# Side-chain swaps in a minibinder against an FHA domain-containing protein

The starting design is a 74-residue minibinder with two helices, the first lying across its target, an FHA domain-containing protein from a Deltaproteobacteria bacterium.

Starting design: MASLADAARNLSLAWIDYLLLIIQYIKAKKKSKGSKKSKKRLRKLKKKIKKAKKRYEEKREEYREAKEEYRKSQ

Target: MTHDTAIRLSSYARDGASLSVKAFIAKHGEHFLARAMADGALKPTPEARDEHKTTHKIRLPGTDGEGDVRLDDPSSLYLYPIGDLSSPVGVGRAATNRVCIDDVSISAHHAELELKDGRIYVTDKGSTNGTWVGGRPTPFAAAVEVSFGKGIVFGDVGVTLLGAAQVVDFLELADFES

Computed backbone of the complex, before any changes:
């Protein structure tokens, strides 16, 4: 049993196609962290899979000039639902975090997310490998704003903050048909 | 150790940059009315996306190389 809380982008496809953004928020929450992973990158609990199978190529949206941008491999995009931010939300490798990232570079209790005055902040909680926002390491114990257009790196794992509207937009781009 | 960790962070940052440009493109495409100005913006974003994809691919290769060097040193 894996404790990683990531959900494949494709799991949202039906609701993304059928629900208004407001209804999507009511069902799935407003805030998400997005991460790219190859299929098989999420390990089940300690019975490690053959790592050579994880060399699966991550395919990126097509940009061959004449067509629109679309995701070539939407199965590589995962979302961590953050859920209700009325109180701080833990991020870490331990299953007790609401955002559980099962990666060896992530501390058990790596960081916290907070919503304050309509803005989202990340605070590193003494992690071993650090937290970066917008490519800069976060200061010790400081809450750093995460705005749209900036990324977060927890240890070696990069994520970006998405709202539900952006998730729905991404689902429209992803085209889960061959 | 620091080389592998740096390569991993660089790969993560390159992926984030690429993803955010795709999101900008989606947003611009939805606002487009087909005007000359909006078409110019879309072409500029596609160009940035192509560059970001190439950079991501370069960082992925650098990460693969750093991981192999780390394994050899163990």
């Amino acid at each position: 049993m894996t404790h990683d809380t990531a959900i494949r982008l494709s799991s949202y496809a039906r609701d993304g196609a059928s629900l208004s953004v407001k209804a999507f928020i009511a069902k799935h929450g407003e805030h998400f962290l997005a991460r790219a992973m190859a299929d098989g990158a999420l390990k089940p609990t300690p019975e490690a899979r053959d790592e050579h199978k994880t060399t699966h190529k991550i395919r990126l949206p097509g940009t061959d000039g004449e067509g629109d941008v679309r995701l070539d491999d939407p199965s590589s995009l995962y979302l961590y639902p953050i859920g209700d931010l009325s109180s701080p939300v833990g991020v870490g490798r331990a299953a007790t975090n609401r955002v559980c990232i099962d990666d060896v570079s992530i501390s058990a209790h790596h960081a916290e997310l907070e919503l304050k005055d309509g803005r989202i902040y990340v605070t590193d909680k003494g992690s071993t490998n650090g937290t970066w926002v917008g490519g800069r390491p976060t200061p010790f114990a400081a809450a750093v704003e995460v705005s749209f257009g900036k990324g977060i790196v927890f240890g070696d794992v990069g994520v970006t903050l998405l709202g539900a509207a952006q998730v729905v937009d991404f689902l429209e781009l992803a085209d889960f048909e061959s | 150790m620091a080389s592998l960790a740096d390569a991993a962070r660089n790969l993560s940052l390159a992926w984030i940059d690429y993803l955010l440009l795709i999101i900008q493109y989606i947003k611009a495409k939805k606002k487009s009315k087909g005007s000359k100005k909006s078409k110019k913006r879309l072409r500029k974003l596609k160009k940035k996306i192509k560059k970001a994809k190439k950079r991501y691919e370069e960082k992925r290769e650098e990460y693969r190389e750093a991981k192999e060097e780390y394994r050899k040193s163990q």

Early in helix 1, binder S12, W15 and I16 meet the target's strands, and R9 pairs with target D156. Further along, binder L19, I22 and I23 gather around target F170. Helix 2 makes little contact.

All structures and binding effects here are computed predictions, not laboratory measurements. Each step applies its swaps to the best design so far, the incumbent, and is judged against it.

## Step 1: K53G and R60L

In helix 2, binder K53 rests on target L60, while binder R60 has no steady partner. Are K53G and R60L harmful or helpful?

Result: Harmful, the prediction suggests, so the incumbent stays. G53 loses the contact, the new leucine grazes target A38, and the pose shifts. This step alone cannot separate the swaps.

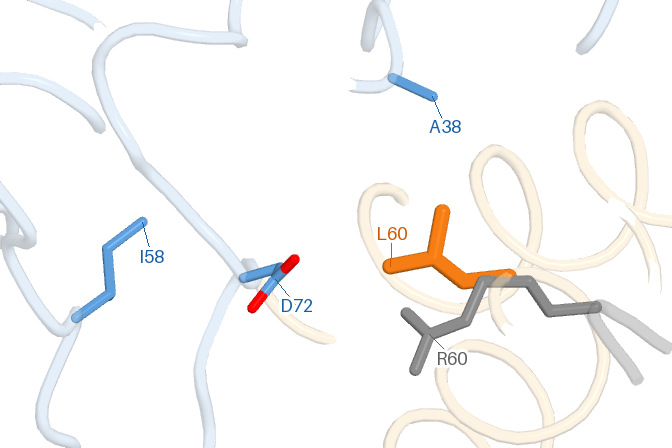
R60L near target A38, I58 and D72, with the old side chain gray, the new one orange and target residues blue. Dashes in these pictures mark polar contacts in a single prediction; some don't hold up in repeat predictions, and the text doesn't count them.

## Step 2: L19M

Binder L19, midway along helix 1, touches target T160 and F170. Is L19M bad news for binding?

Result: No, good news: predicted binding rises, and L19M is kept. M19 retains F170, while binder W15 and I16 take up T160 and binder S12 gains target V153. Binder I22 loses target V69. Flexible, unbranched methionine may let the helix settle against the strands.

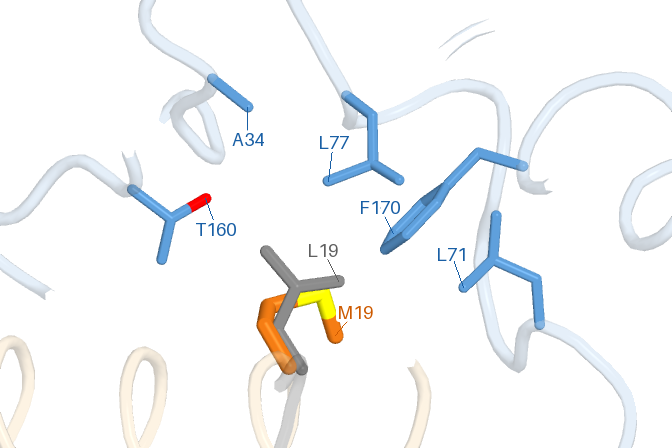
L19M among target L71, L77, T160 and F170.

## Step 3: Y25F and R55E

Binder Y25 hydrogen-bonds to target D68 and leans on V69; binder R55 has no lasting contact. What do Y25F and R55E mean for target engagement?

Result: Probably no change in predicted engagement, and neither is kept. F25 still meets V69 but lacks the hydroxyl, suggesting that the hydrogen bond is dispensable.

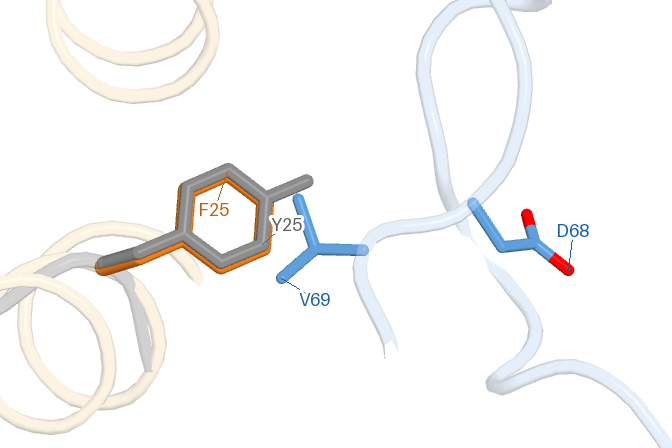
Y25F beside target D68 and V69.

## Step 4: L20D

Binder L20, in helix 1, lies against target G149 and K150. How does L20D affect binding strength?

Result: Predicted binding strength increases, and D20 joins the incumbent. It stays against K150 and adds a salt bridge, so a negative charge seems to suit this lysine better than a hydrocarbon does.

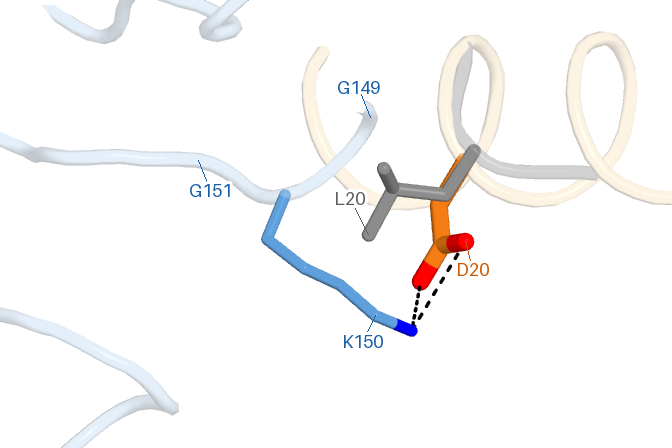
L20D beside target G149, K150 and G151.

## Step 5: R9N

Binder R9 lies on target W132 and forms a salt bridge with D156. Is R9N harmful or helpful?

Result: Very harmful, by prediction, and it is discarded. N9 only brushes target V153 and G155, and the pose moves. Short, neutral asparagine presumably cannot cover the ring or complement the acid.

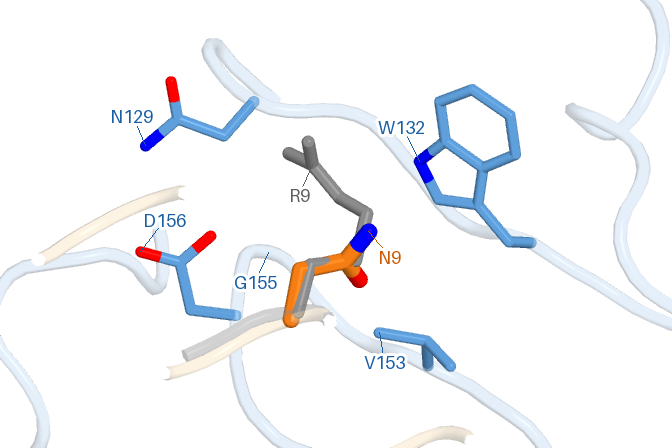
R9N near target W132, V153, G155 and D156.

## Step 6: I16L and K53A

Binder I16 sits over target G151 and G158; binder K53 now touches target L60, P61 and D72. Are I16L and K53A bad news?

Result: Yes, modelled binding suffers, and the incumbent stands. L16 adds target V159, A53 retains only P61, and binder D20 loses its packing against target K150. Either altered shape over the glycines or the shortened lysine could be responsible.

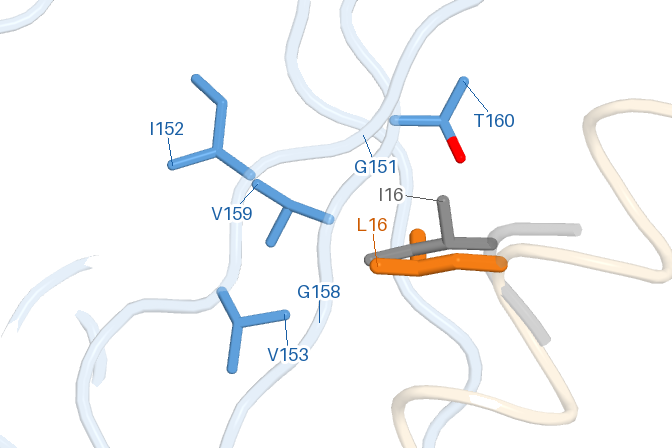
I16L over target G151, G158 and V159.

## Step 7: S12K

Binder S12 hydrogen-bonds to the backbone of target D156 and G158. What consequence does S12K have for engagement?

Result: Much weaker engagement is expected, and S12 stays. No reliable pose emerges, so new contacts are unknown. Lysine is plausibly too long for a site so close to the target's backbone.

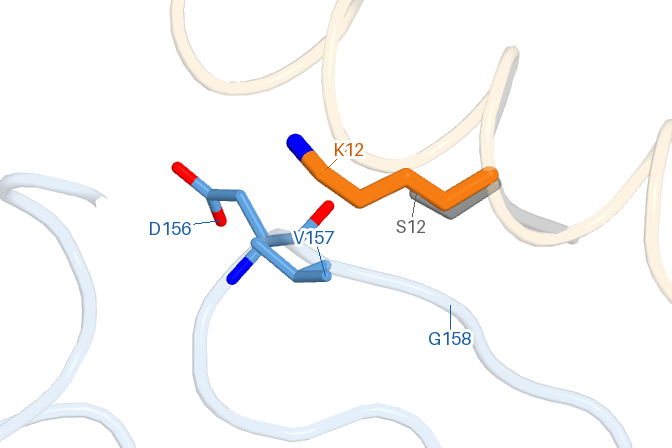
S12K laid onto the earlier design's pose, by target D156, V157 and G158.

## Step 8: I16Q and Y18K

Binder I16 covers target G151 and G158, while binder Y18 now just skims target R70 and D72. What is the impact of I16Q and Y18K?

Result: Computed binding strength decreases sharply, and both are dropped. Q16 hydrogen-bonds to the backbone of target I152 and V159, and K18 grazes target L71. The pose shifts, and binder Y25 and K29 lose their links to target D68. New hydrogen bonds apparently do not offset the disruption, though neither swap can be blamed alone.

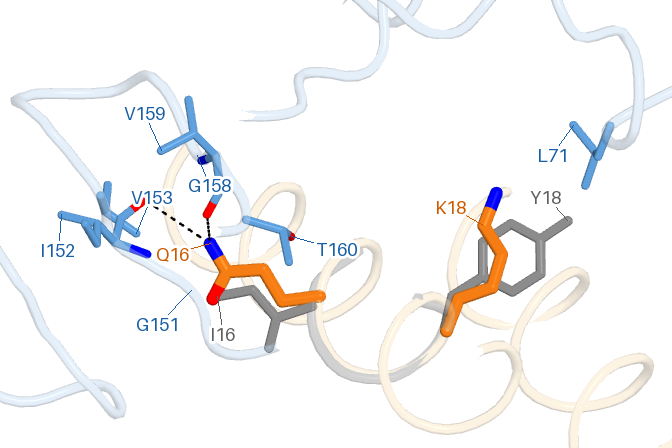
I16Q and Y18K, with the old binder laid onto the new pose, near target L71, G151, I152 and V159.

## Step 9: R9G

Binder R9 still spans target W132 and D156. Does R9G harm or help?

Result: It harms predicted binding greatly, so arginine remains. G9 scarcely reaches D156. As with asparagine, losing both ring contact and salt bridge is the likely cause; glycine may also loosen the helix.

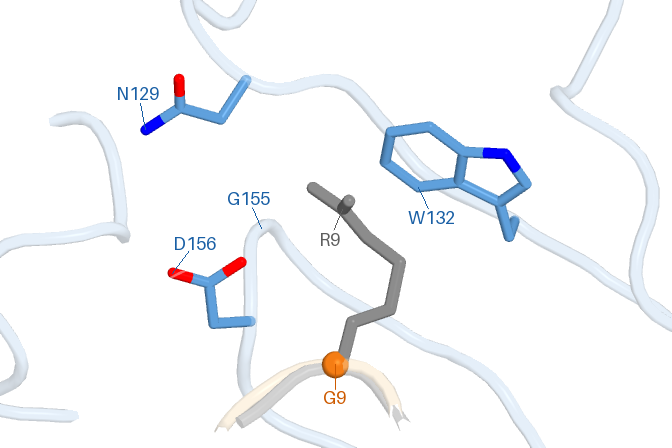
R9G near target N129, W132, G155 and D156.

## Step 10: S12Y

Binder S12 bonds to the main chain at target D156 and G158. Is S12Y bad news for binding?

Result: Yes, predicted binding suffers badly, and the swap is rejected. The variant cannot be placed with confidence. Tyrosine, like lysine, is much larger than serine, which points to a lack of room.

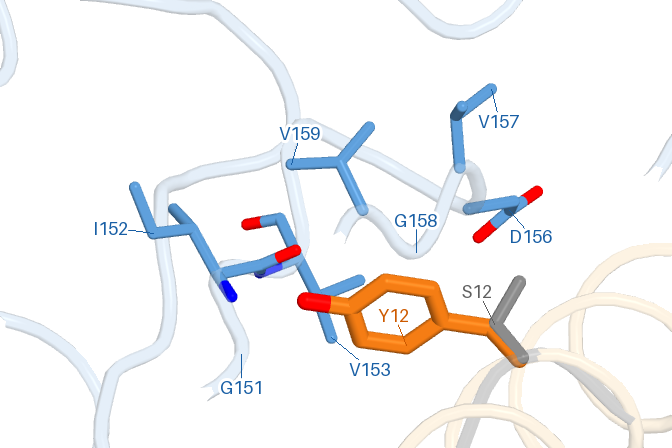
S12Y laid onto the earlier design's pose, near target V153, D156 and G158.

## Step 11: M19Y and I23D

Binder M19 and I23, a helical turn apart, share target F170, and I23 also meets target G149. What follows for engagement from M19Y and I23D?

Result: Far weaker engagement is predicted, and neither is retained. Y19 reaches target L71, L77 and F170, while D23 leaves F170 and hydrogen-bonds to target Q166. Crowding by tyrosine or a charge beside the hydrophobic patch might explain the loss.

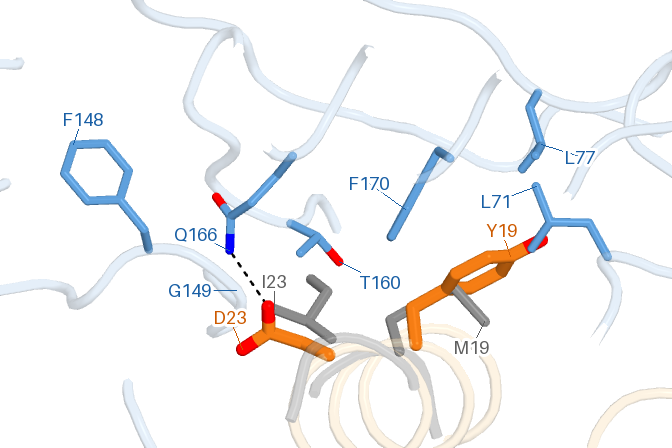
M19Y and I23D among target L71, L77, G149, Q166 and F170.

## Step 12: L13F and Y25W

Binder L13 now only brushes target V153, and binder Y25 contacts target D68 and V69. How do L13F and Y25W affect binding strength?

Result: Modelled binding strength increases, and both enter the incumbent. F13 nestles against target W132, G135 and V153. W25 lies on D68 and V69 without the hydrogen bond, and binder W15 regains target G158. Larger rings probably cover more surface, but the credit cannot be divided.

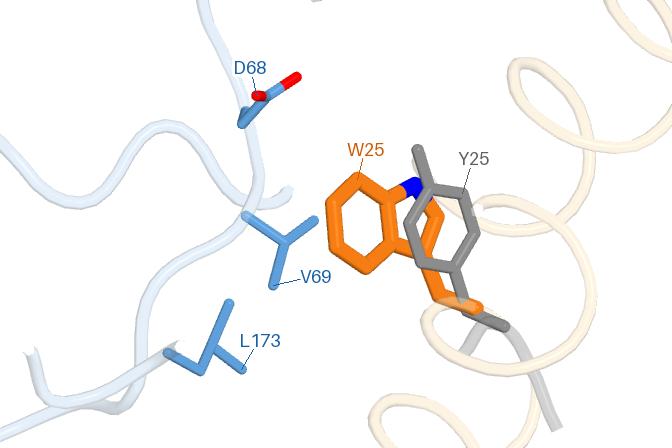
Y25W beside target D68, V69 and L173.

## Step 13: A8S

Binder A8, early in helix 1, abuts target D156. Is A8S harmful or helpful?

Result: Neither, by prediction, so A8 stays. Serine makes the same contact, perhaps because it is similarly small. Binder F13 loses target G135 at no evident cost.

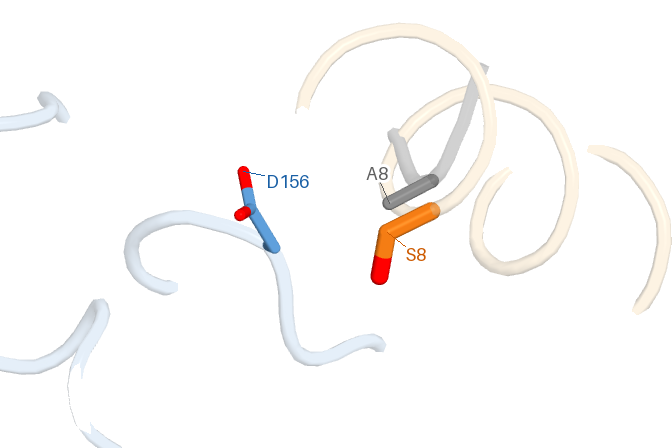
A8S beside target D156.

## Step 14: K53Q

Binder K53 now makes only glancing contact with target D72. Is K53Q bad news for binding?

Result: No, the prediction is neutral news, and the incumbent holds. Q53 touches D72 just as lightly, suggesting that the positive charge contributes little here.

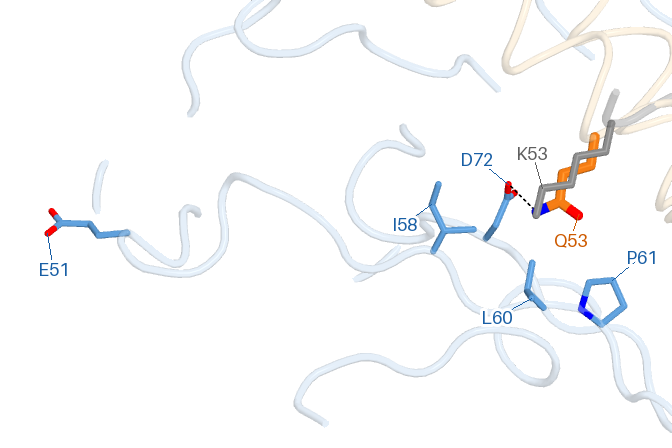
K53Q near target E51, L60, P61 and D72.

## Step 15: A2I and K53Q

Binder A2, in the opening loop, has no steady partner, and K53 skims target D72. What do A2I and K53Q mean for engagement?

Result: Probably no change in computed engagement; neither is adopted. I2 finds no partner either and Q53 only grazes D72, so both seem peripheral.

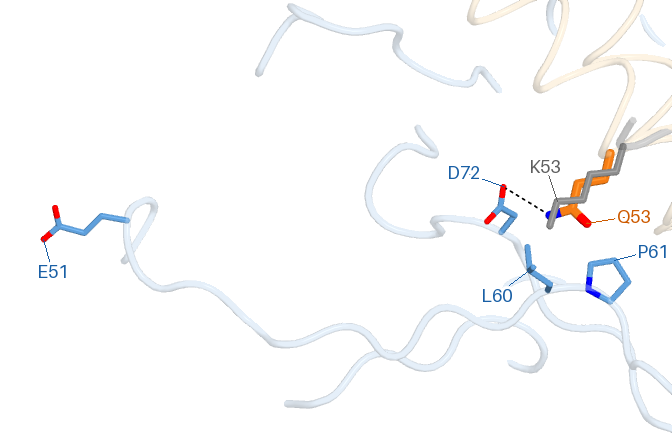
K53Q with target E51, L60, P61 and D72.

## Step 16: R43K and R64F

Binder R43 and R64, in helix 2, make no lasting target contact. What is the impact of R43K and R64F?

Result: Predicted binding strength is essentially unaffected, and the incumbent remains. K43 meets target E66 and F64 meets target A38 and D39, while binder Y63 hydrogen-bonds to D39. These added contacts do not explain the flat outcome.

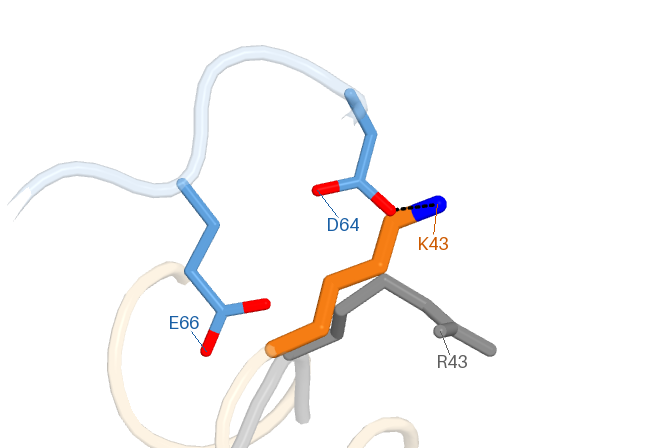
R43K near target D64 and E66.

## Step 17: R60L

Binder R60 still lacks a steady partner. Is R60L alone harmful or helpful?

Result: Neither, apparently: predicted binding holds level, and R60 stays. Leucine makes no stable contact either. This hints that K53G caused the loss in step 1, perhaps by weakening the helix, although the incumbent has since changed.

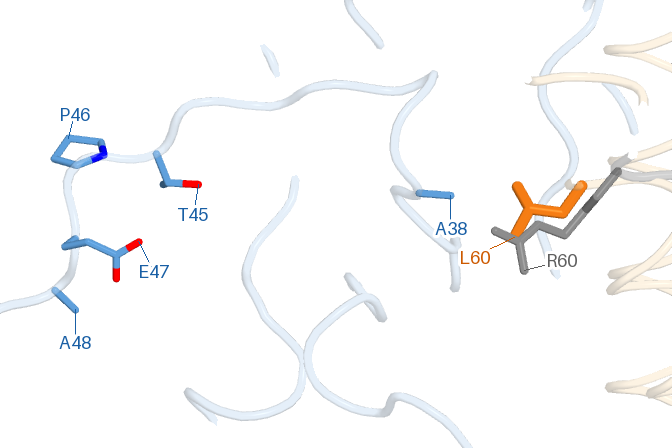
R60L with target A38, T45, P46 and E47.

## What this target wants

The best design carries L13F, L19M, L20D and Y25W, and is predicted to bind far better than the start.

Final design: MASLADAARNLSFAWIDYMDLIIQWIKAKKKSKGSKKSKKRLRKLKKKIKKAKKRYEEKREEYREAKEEYRKSQ

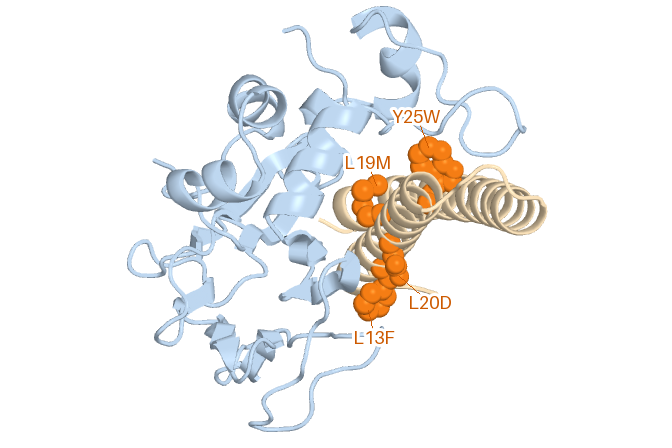
The final complex, with the target pale blue, the binder pale orange and side chains that differ from the start as orange spheres.

The predictions favor an interface carried by binder helix 1. The clearest preferences are arginine at 9 for target W132 and D156, small serine at 12 against the target's backbone, methionine at 19 on target F170, and aspartate at 20 opposite target K150. Phenylalanine at 13 and tryptophan at 25 are favored as a pair. Isoleucine seems worth keeping at 16 and 23, though that evidence comes from double swaps. Binder W15, I26 and K30 also line the interface but are untested.

The predictions argue against shortening binder R9 or putting bulk at 12 and, less certainly, against polar residues at 16 and 23. Swaps in helix 2 bring no predicted gain, even when they add contacts.